Redesigning a nanobody against a Filimonas AraC/XylS-type protein

The target is an HTH araC/xylS-type domain-containing protein from Filimonas: MSQSPKCYSKFVVNAVWMLKQQIDACPLKRNRIPDLLNETSVGTNMIRAAFREIVGVTIVQYQMRKRLEKAAAYLAEGEHSVQQVAVICGYRNKLANFSNDFRKIHGVPPREWVRKNEPVMSDVYVQLQQEPCLML

The starting nanobody, numbered sequentially like the target: QVQLVQSGGGLVQAGGSLRLSCAASVRGFTIDYMGWYRQAPGKQRELVADIDTDGDTIYADSGKGRFTISRDNAKNTVYLQMNRLKPEDTAVYYCHAESWSLTEDEAWGQGTQVTVSS

In silico complex, binder last:
Amino acid sequence: MSQSPKCYSKFVVNAVWMLKQQIDACPLKRNRIPDLLNETSVGTNMIRAAFREIVGVTIVQYQMRKRLEKAAAYLAEGEHSVQQVAVICGYRNKLANFSNDFRKIHGVPPREWVRKNEPVMSDVYVQLQQEPCLML
Amino acid sequence: QVQLVQSGGGLVQAGGSLRLSCAASVRGFTIDYMGWYRQAPGKQRELVADIDTDGDTIYADSGKGRFTISRDNAKNTVYLQMNRLKPEDTAVYYCHAESWSLTEDEAWGQGTQVTVSS
Repeated sequence: MSQSPKCYSKFVVNAVWMLKQQIDACPLKRNRIPDLLNETSVGTNMIRAAFREIVGVTIVQYQMRKRLEKAAAYLAEGEHSVQQVAVICGYRNKLANFSNDFRKIHGVPPREWVRKNEPVMSDVYVQLQQEPCLML
Repeated sequence: QVQLVQSGGGLVQAGGSLRLSCAASVRGFTIDYMGWYRQAPGKQRELVADIDTDGDTIYADSGKGRFTISRDNAKNTVYLQMNRLKPEDTAVYYCHAESWSLTEDEAWGQGTQVTVSS
């Protein structure tokens, strides 16, 4: 398997990049994979495999990362509770899962994020170095 | 983890009906979506229908109006009622379950053959 990169048609590669752009632009939109498949002629297994190979993570993992990045902004605004932000990010009735995943991305639990990012805090997103360009 | 056990399927004449069932046995795995996919010989696996815990459904165009997906959350079981079956519906049908989180996990059933004779 070494030295034989997977070859995807230009059509498949373009579909992957368009999907990524959709997630980047509107990460909180409920983008269920079946909905996305109805919008393309690319088969389910093909687009999932291509996305993982090209982007480096699964479609779901990518979307959830972008949602958790958005969650930090909502918490910093101070207008939503941690539970409300979890629901907004698709963690309805899964608050513990939200807190654990948030910590994996941001290094601290959400309640600590609120305290650490009160109005005098700046440039916190710069310290989230996994995908700095995607935070813009 | 998650085991998906399918039942139903088999041979039916065109115009007939079949009901597929898939029961999930879960430990520490939250199932956000359950659904059905199918794969005909020489073709890629394609979506048939999908349903979330709130009962929100998505149907592929090929079965829309003829197929109905439903879910019993208490039993962690999903059903696919297939009516007015056509020879083009002949395929192996796979149950699918998916958890949406950073650690994303999915499970597939063993597959069941559906054959629609003319």

Every structure and binding outcome here is a prediction, and nothing has been measured.

What happens when the binder takes D56S and E104Y? Result: the variant comes out ahead in the prediction and becomes the parent sequence, the best so far and the basis for further edits. Binder Asp56 forms a salt bridge with target Arg30 and a backbone hydrogen bond to Arg32, whereas serine only grazes them. Tyr104 keeps the glutamate's contact with target Val60 but drops its hydrogen bond to Thr58. These losses do not explain the gain.

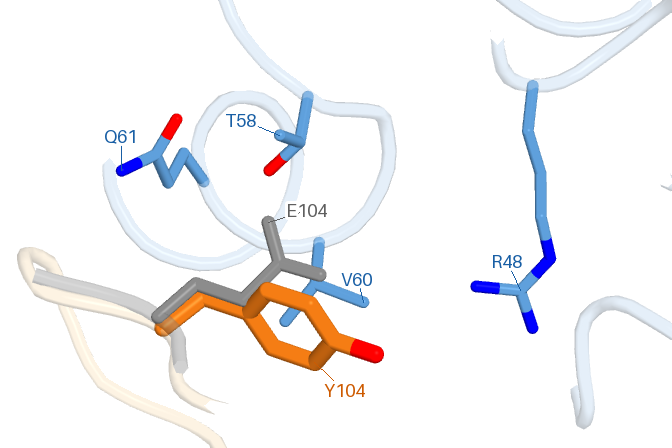
E104Y near target Thr58, Val60 and Gln61, with the old side chain gray, the new one orange and target residues blue. Each close-up shows one of several predicted models, with close polar atoms joined by dashes; the text follows the consensus of the predictions, so the two can differ.

How do D52E, T57I and S101D fare together? Result: the variant is far less likely to bind, by the model, and has no reliable placement on the target. In the parent, Asp52 pairs with target Arg30, while Thr57 and Ser101 make only glancing contact. Glutamate may be too long for that pairing, or the new aspartate may repel target Asp101.

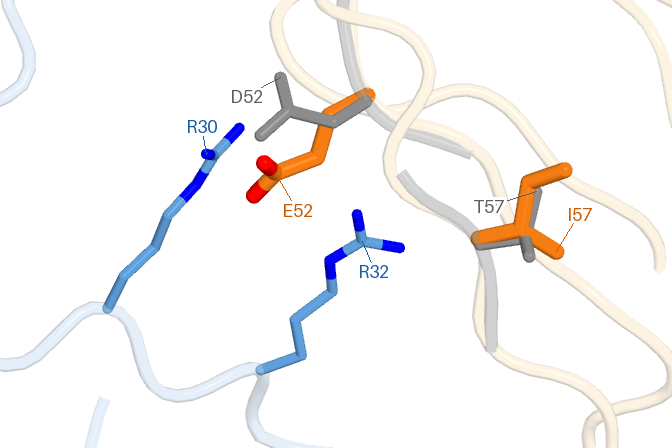
D52E and T57I near target Arg30 and Arg32, overlaid on the parent's pose.

What about D50T, S56I and S101R? Result: the trio is predicted to diminish binding sharply, leaving the docking uncertain. Threonine cannot reproduce the salt bridge from binder Asp50 to target Arg32. The other substitutions add bulk where serines lightly brush the target, so any of the three could contribute.

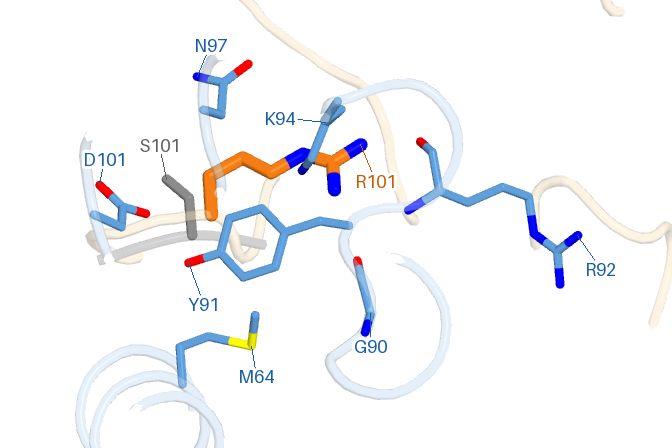
S101R near target Met64, Tyr91 and Asp101, overlaid on the parent's pose.

Where does pairing D52E with L102P lead? Result: it falls far behind in the prediction, without a dependable pose. Binder Leu102 nestles against target Met64, Arg65, Leu68, Asp101, Lys104 and Ile105, with backbone hydrogen bonds to Gln61 and Asp101. Proline has less reach and no backbone NH, which could disrupt this fit, although D52E is also a suspect.

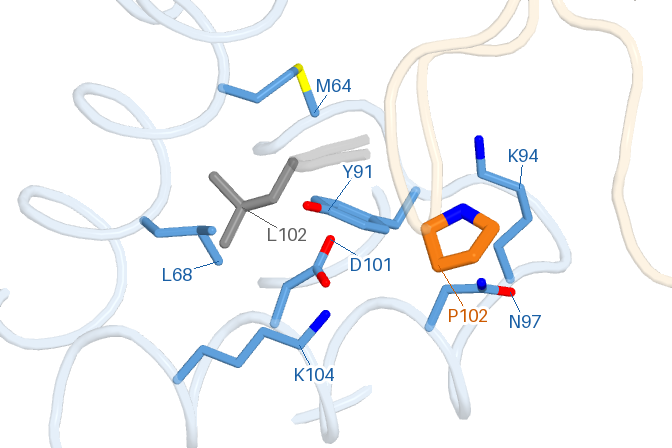
L102P near target Met64, Leu68 and Lys104, overlaid on the parent's pose.

What follows from W100Y, L102I and Y104E, all in the CDR3 loop? Result: they are predicted to boost binding, and all are carried forward. Tyr100 keeps tryptophan's contacts with target Met64 and Lys94, exchanging Ile33 and Val60 for Gly90. Ile102 holds most of leucine's site, and the restored Glu104 makes a backbone hydrogen bond to target Gln61. Binder Tyr37 and Glu98 also gain polar bonds to target Arg48, suggesting that the nanobody seats better overall.

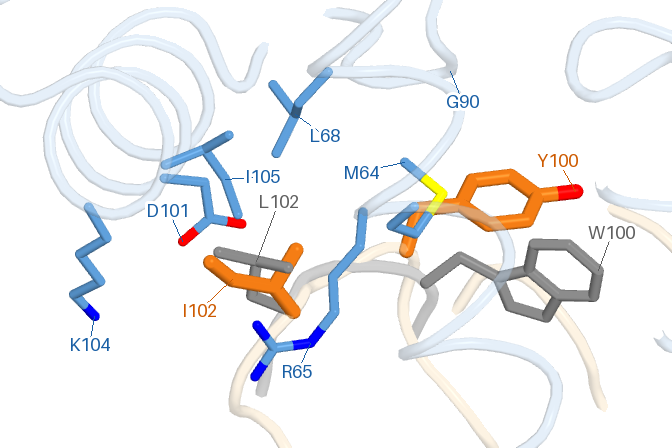
L102I and W100Y near target Met64, Arg65, Gly90 and Ile105.

How does the new parent respond to D52Y, E98Q and E104I? Result: binding becomes much less likely, by the model, and no trustworthy complex emerges. Three negative charges disappear, including those that pair binder Asp52 with target Arg30 and binder Glu98 with target Arg48. That plausibly weakens attraction to this arginine-rich surface.

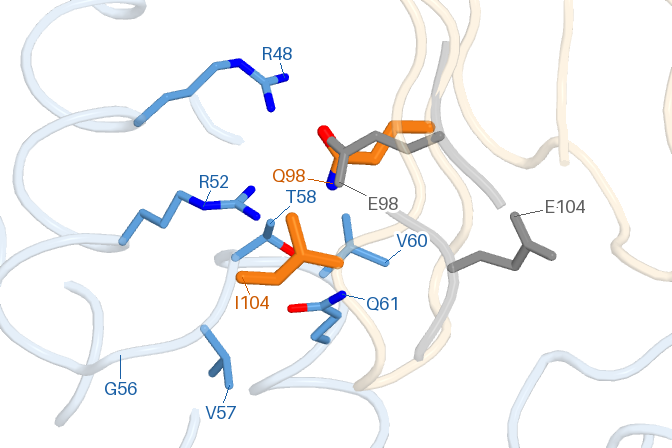
E98Q and E104I near target Arg48, Thr58 and Gln61, overlaid on the parent's pose.

What do Y100E and S101L do? Result: the pair lands far behind in the prediction, its position on the target unresolved. Binder Tyr100 lies against target Met64 and Gly90, where a charged glutamate is probably a poor replacement for a ring. Leucine may also crowd the serine's spot.

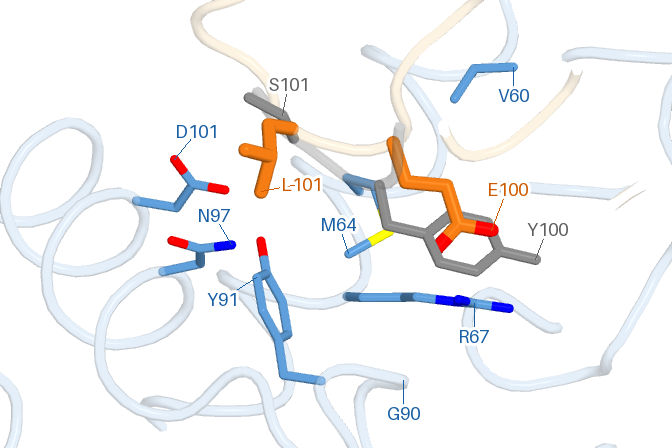
Y100E and S101L near target Val60, Met64 and Tyr91.

What if Y33W and I58W place tryptophans in CDR1 and CDR2? Result: this variant is more likely to bind, by the model, and takes over as the parent sequence. Trp33 keeps tyrosine's contact with target Arg32 but leaves Val60. Trp58 touches target Arg32 and Pro34, as isoleucine does. Broad rings stack well on arginine and proline, which may account for the gain.

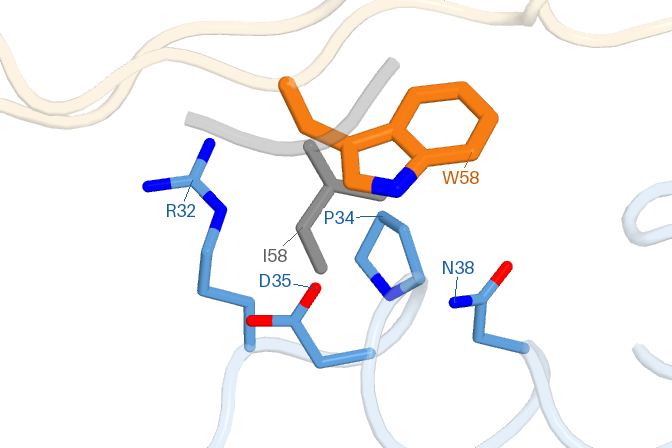
I58W near target Arg32 and Pro34.

And F29L with D105R? Result: predicted binding is greatly diminished, and the model cannot place the nanobody with confidence. Binder Asp105 forms a salt bridge with target Arg52, so arginine would turn attraction into repulsion. Phe29 has no lasting target contact, though it may help shape CDR1.

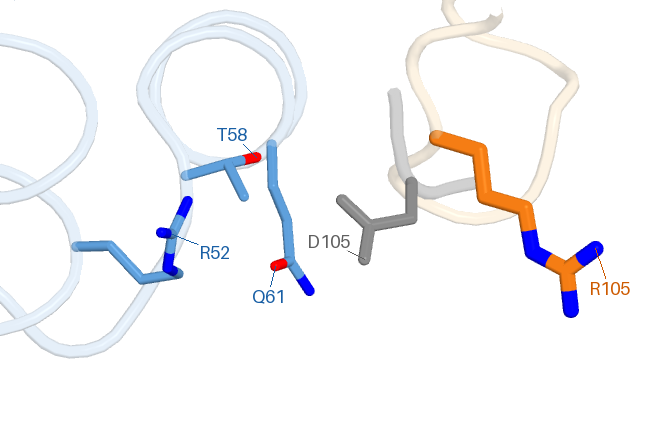
D105R near target Arg52, Thr58 and Gln61.

What comes of W33Y, I51D and W58I? Result: the variant comes out behind in the prediction. Tyr33 rests on target Ile33 and Pro34 instead of Arg32, position 51 loses a faint touch on target Arg32, and Ile58 keeps that arginine but loses Pro34. In the binder framework, Tyr37 lets go of target Asn45 and Arg48, and Leu47 of target Thr44, so the cost may extend beyond the edited sites.

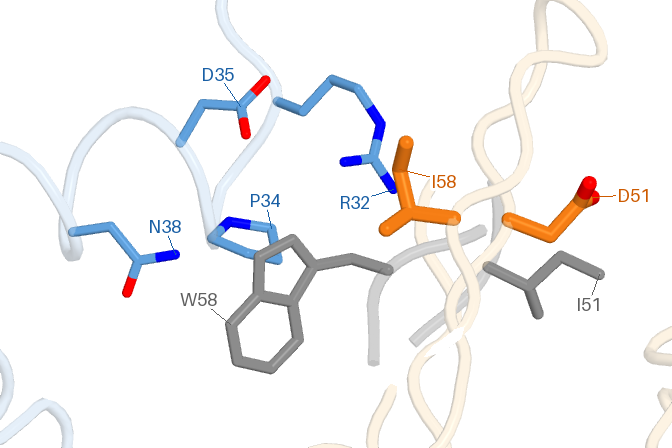
W58I and I51D near target Arg32 and Pro34.

How do W33Y and I51D fare alongside I31L? Result: this combination comes out ahead in the prediction and is the new parent sequence. Tyr33 trades target Arg32 for Val60, while Leu31 and Asp51 make no sustained contact. Binder Thr30 gains a hydrogen bond to target Lys94, and binder Glu98 gives up its bridge to target Arg48 while settling against Thr58. Comparison with the previous variant suggests that keeping Trp58 matters, although I31L could also explain the difference.

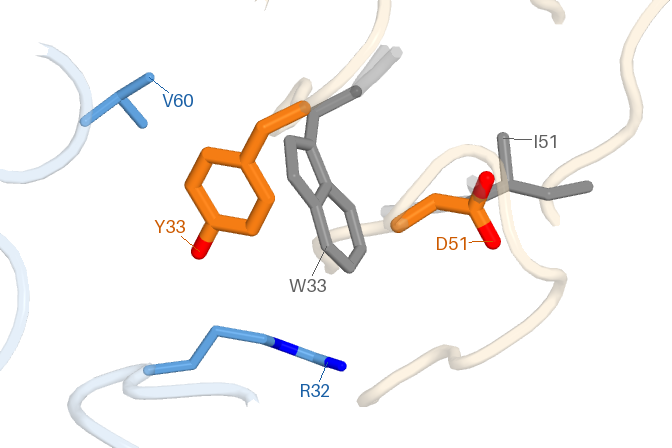
W33Y and I51D near target Arg32 and Val60.

What is the effect of T57K and S99R? Result: they are predicted to diminish binding substantially. Old and new side chains alike merely skim target Arg32 and Val60, respectively. Binder Glu98 regains its salt bridge, but Thr30, Tyr33 and Tyr37 lose contacts with target Lys94, Val60 and Asn45. Extra positive charge may sit poorly against this basic surface.

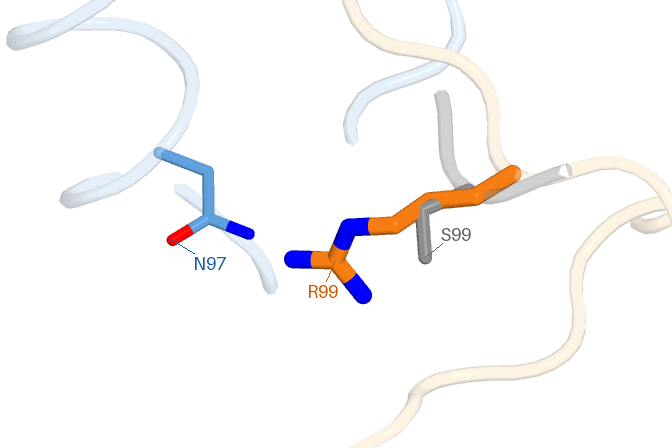
S99R near target Asn97.

What changes with Y100R and I102T? Result: by the model, the variant is far less likely to bind, and its pose shifts. Arg100 keeps target Met64 and bridges to Asp101, but loses the tyrosine's Val60 and Gly90. Thr102 retains none of isoleucine's contacts, and binder Thr30 and Asp32 release target Lys94. The new salt bridge apparently cannot make up for these losses.

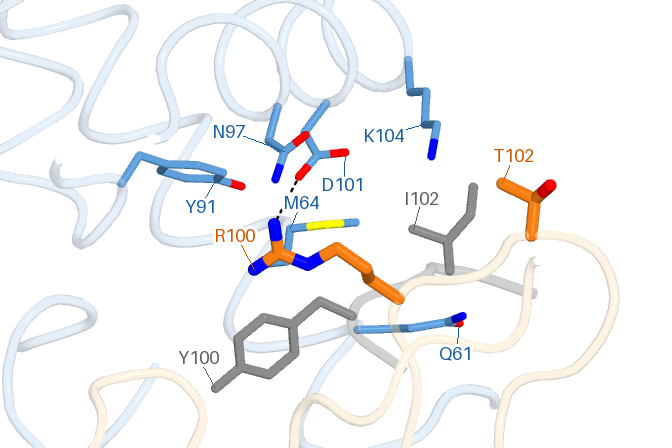
Y100R and I102T near target Met64, Asp101 and Lys104, with the parent overlaid on the variant's pose.

How does D105R do when joined by W58V? Result: the prediction puts it far behind. Val58 still reaches target Pro34 and adds Arg32, but Arg105 forfeits the aspartate's bridge to target Arg52. Framework contacts with target Ser41, Val42 and Asn45 also drop away. Both variants carrying D105R fare badly, pointing toward the charge reversal without isolating it.

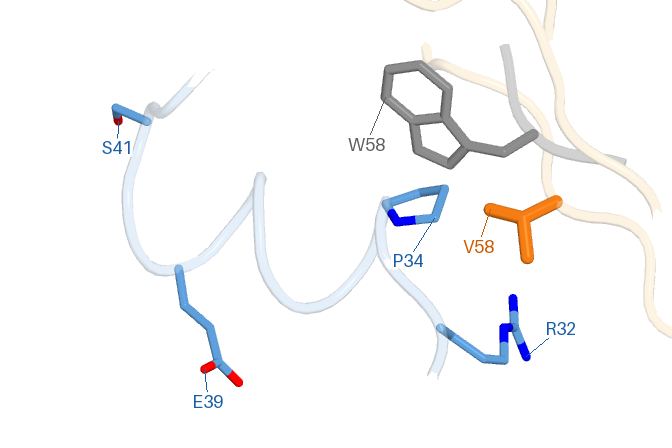
W58V near target Arg32 and Pro34.

What about D32E, D50E and S101K? Result: a steep drop in binding is predicted, with no credible docking arrangement. Binder Asp32 and Asp50 pair with target Lys94 and Arg32, and glutamate preserves their charge but may overshoot. Alternatively, lysine may not fit where Ser101 sits, close to target Met64 and Tyr91.

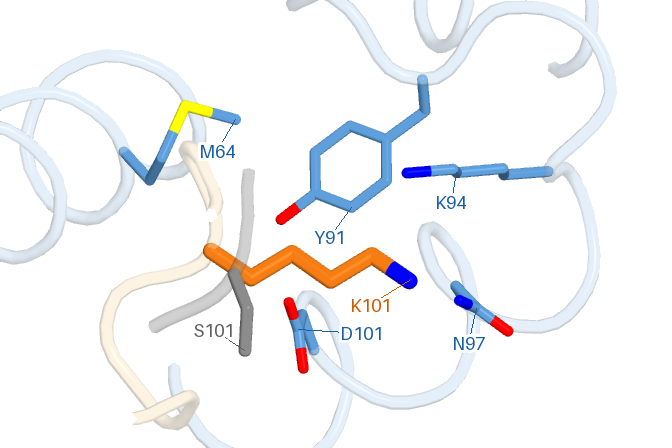
S101K near target Met64, Tyr91 and Asp101, overlaid on the parent's pose.

What do T53S and D54L bring to CDR2? Result: the variant is less likely to bind, by the model, and adopts a different pose. Position 53 goes from brushing target Arg92 to hydrogen bonding with Asn97 and Asp101. Leu54 swaps aspartate's salt bridge with target Arg30 for a backbone hydrogen bond and leans on Arg67 and Tyr91. Binder Asp32 leaves target Lys94 for Lys104 but approaches the like-charged Asp101, which may offset the new contacts.

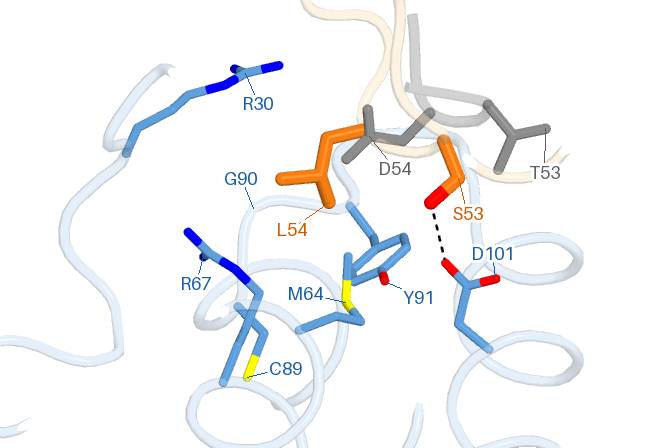
D54L and T53S near target Arg30, Arg67 and Tyr91, with the parent overlaid on the variant's pose.

The best design overall carries I31L, I51D, D56S, I58W, W100Y and L102I, with positions 33 and 104 back at their original residues. It comes out far ahead of the start in the prediction, with a confidently modelled interface.

Its sequence is: QVQLVQSGGGLVQAGGSLRLSCAASVRGFTLDYMGWYRQAPGKQRELVADDDTDGSTWYADSGKGRFTISRDNAKNTVYLQMNRLKPEDTAVYYCHAESYSITEDEAWGQGTQVTVSS

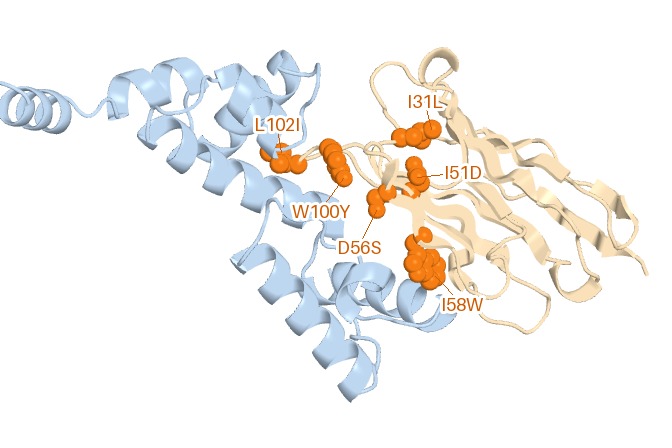
The final complex, with the target pale blue, the binder pale orange and side chains that differ from the start as orange spheres.

For this target, the predictions favor acidic side chains facing its basic ones. Binder Asp32 meets target Lys94, Asp50 meets Arg32, Asp54 meets Arg30, Asp105 meets Arg52, and Glu106 meets both Arg48 and Arg52. They also favor an aromatic ring at binder position 100 against target Val60 and Met64, a branched hydrophobic residue at 102 against target Met64 and Ile105, and probably tryptophan at 58 over target Pro34. Framework Tyr37, Gln44, Glu46, Leu47 and Trp108 support these loops along the target stretch from Ser41 to Arg48.

The predictions disfavor adding arginine or lysine, enlarging binder Ser101, replacing Asp52, removing the acids at 50, 54, 98 or 105, and putting proline or threonine at 102. Because every variant combines substitutions, each preference remains an inference.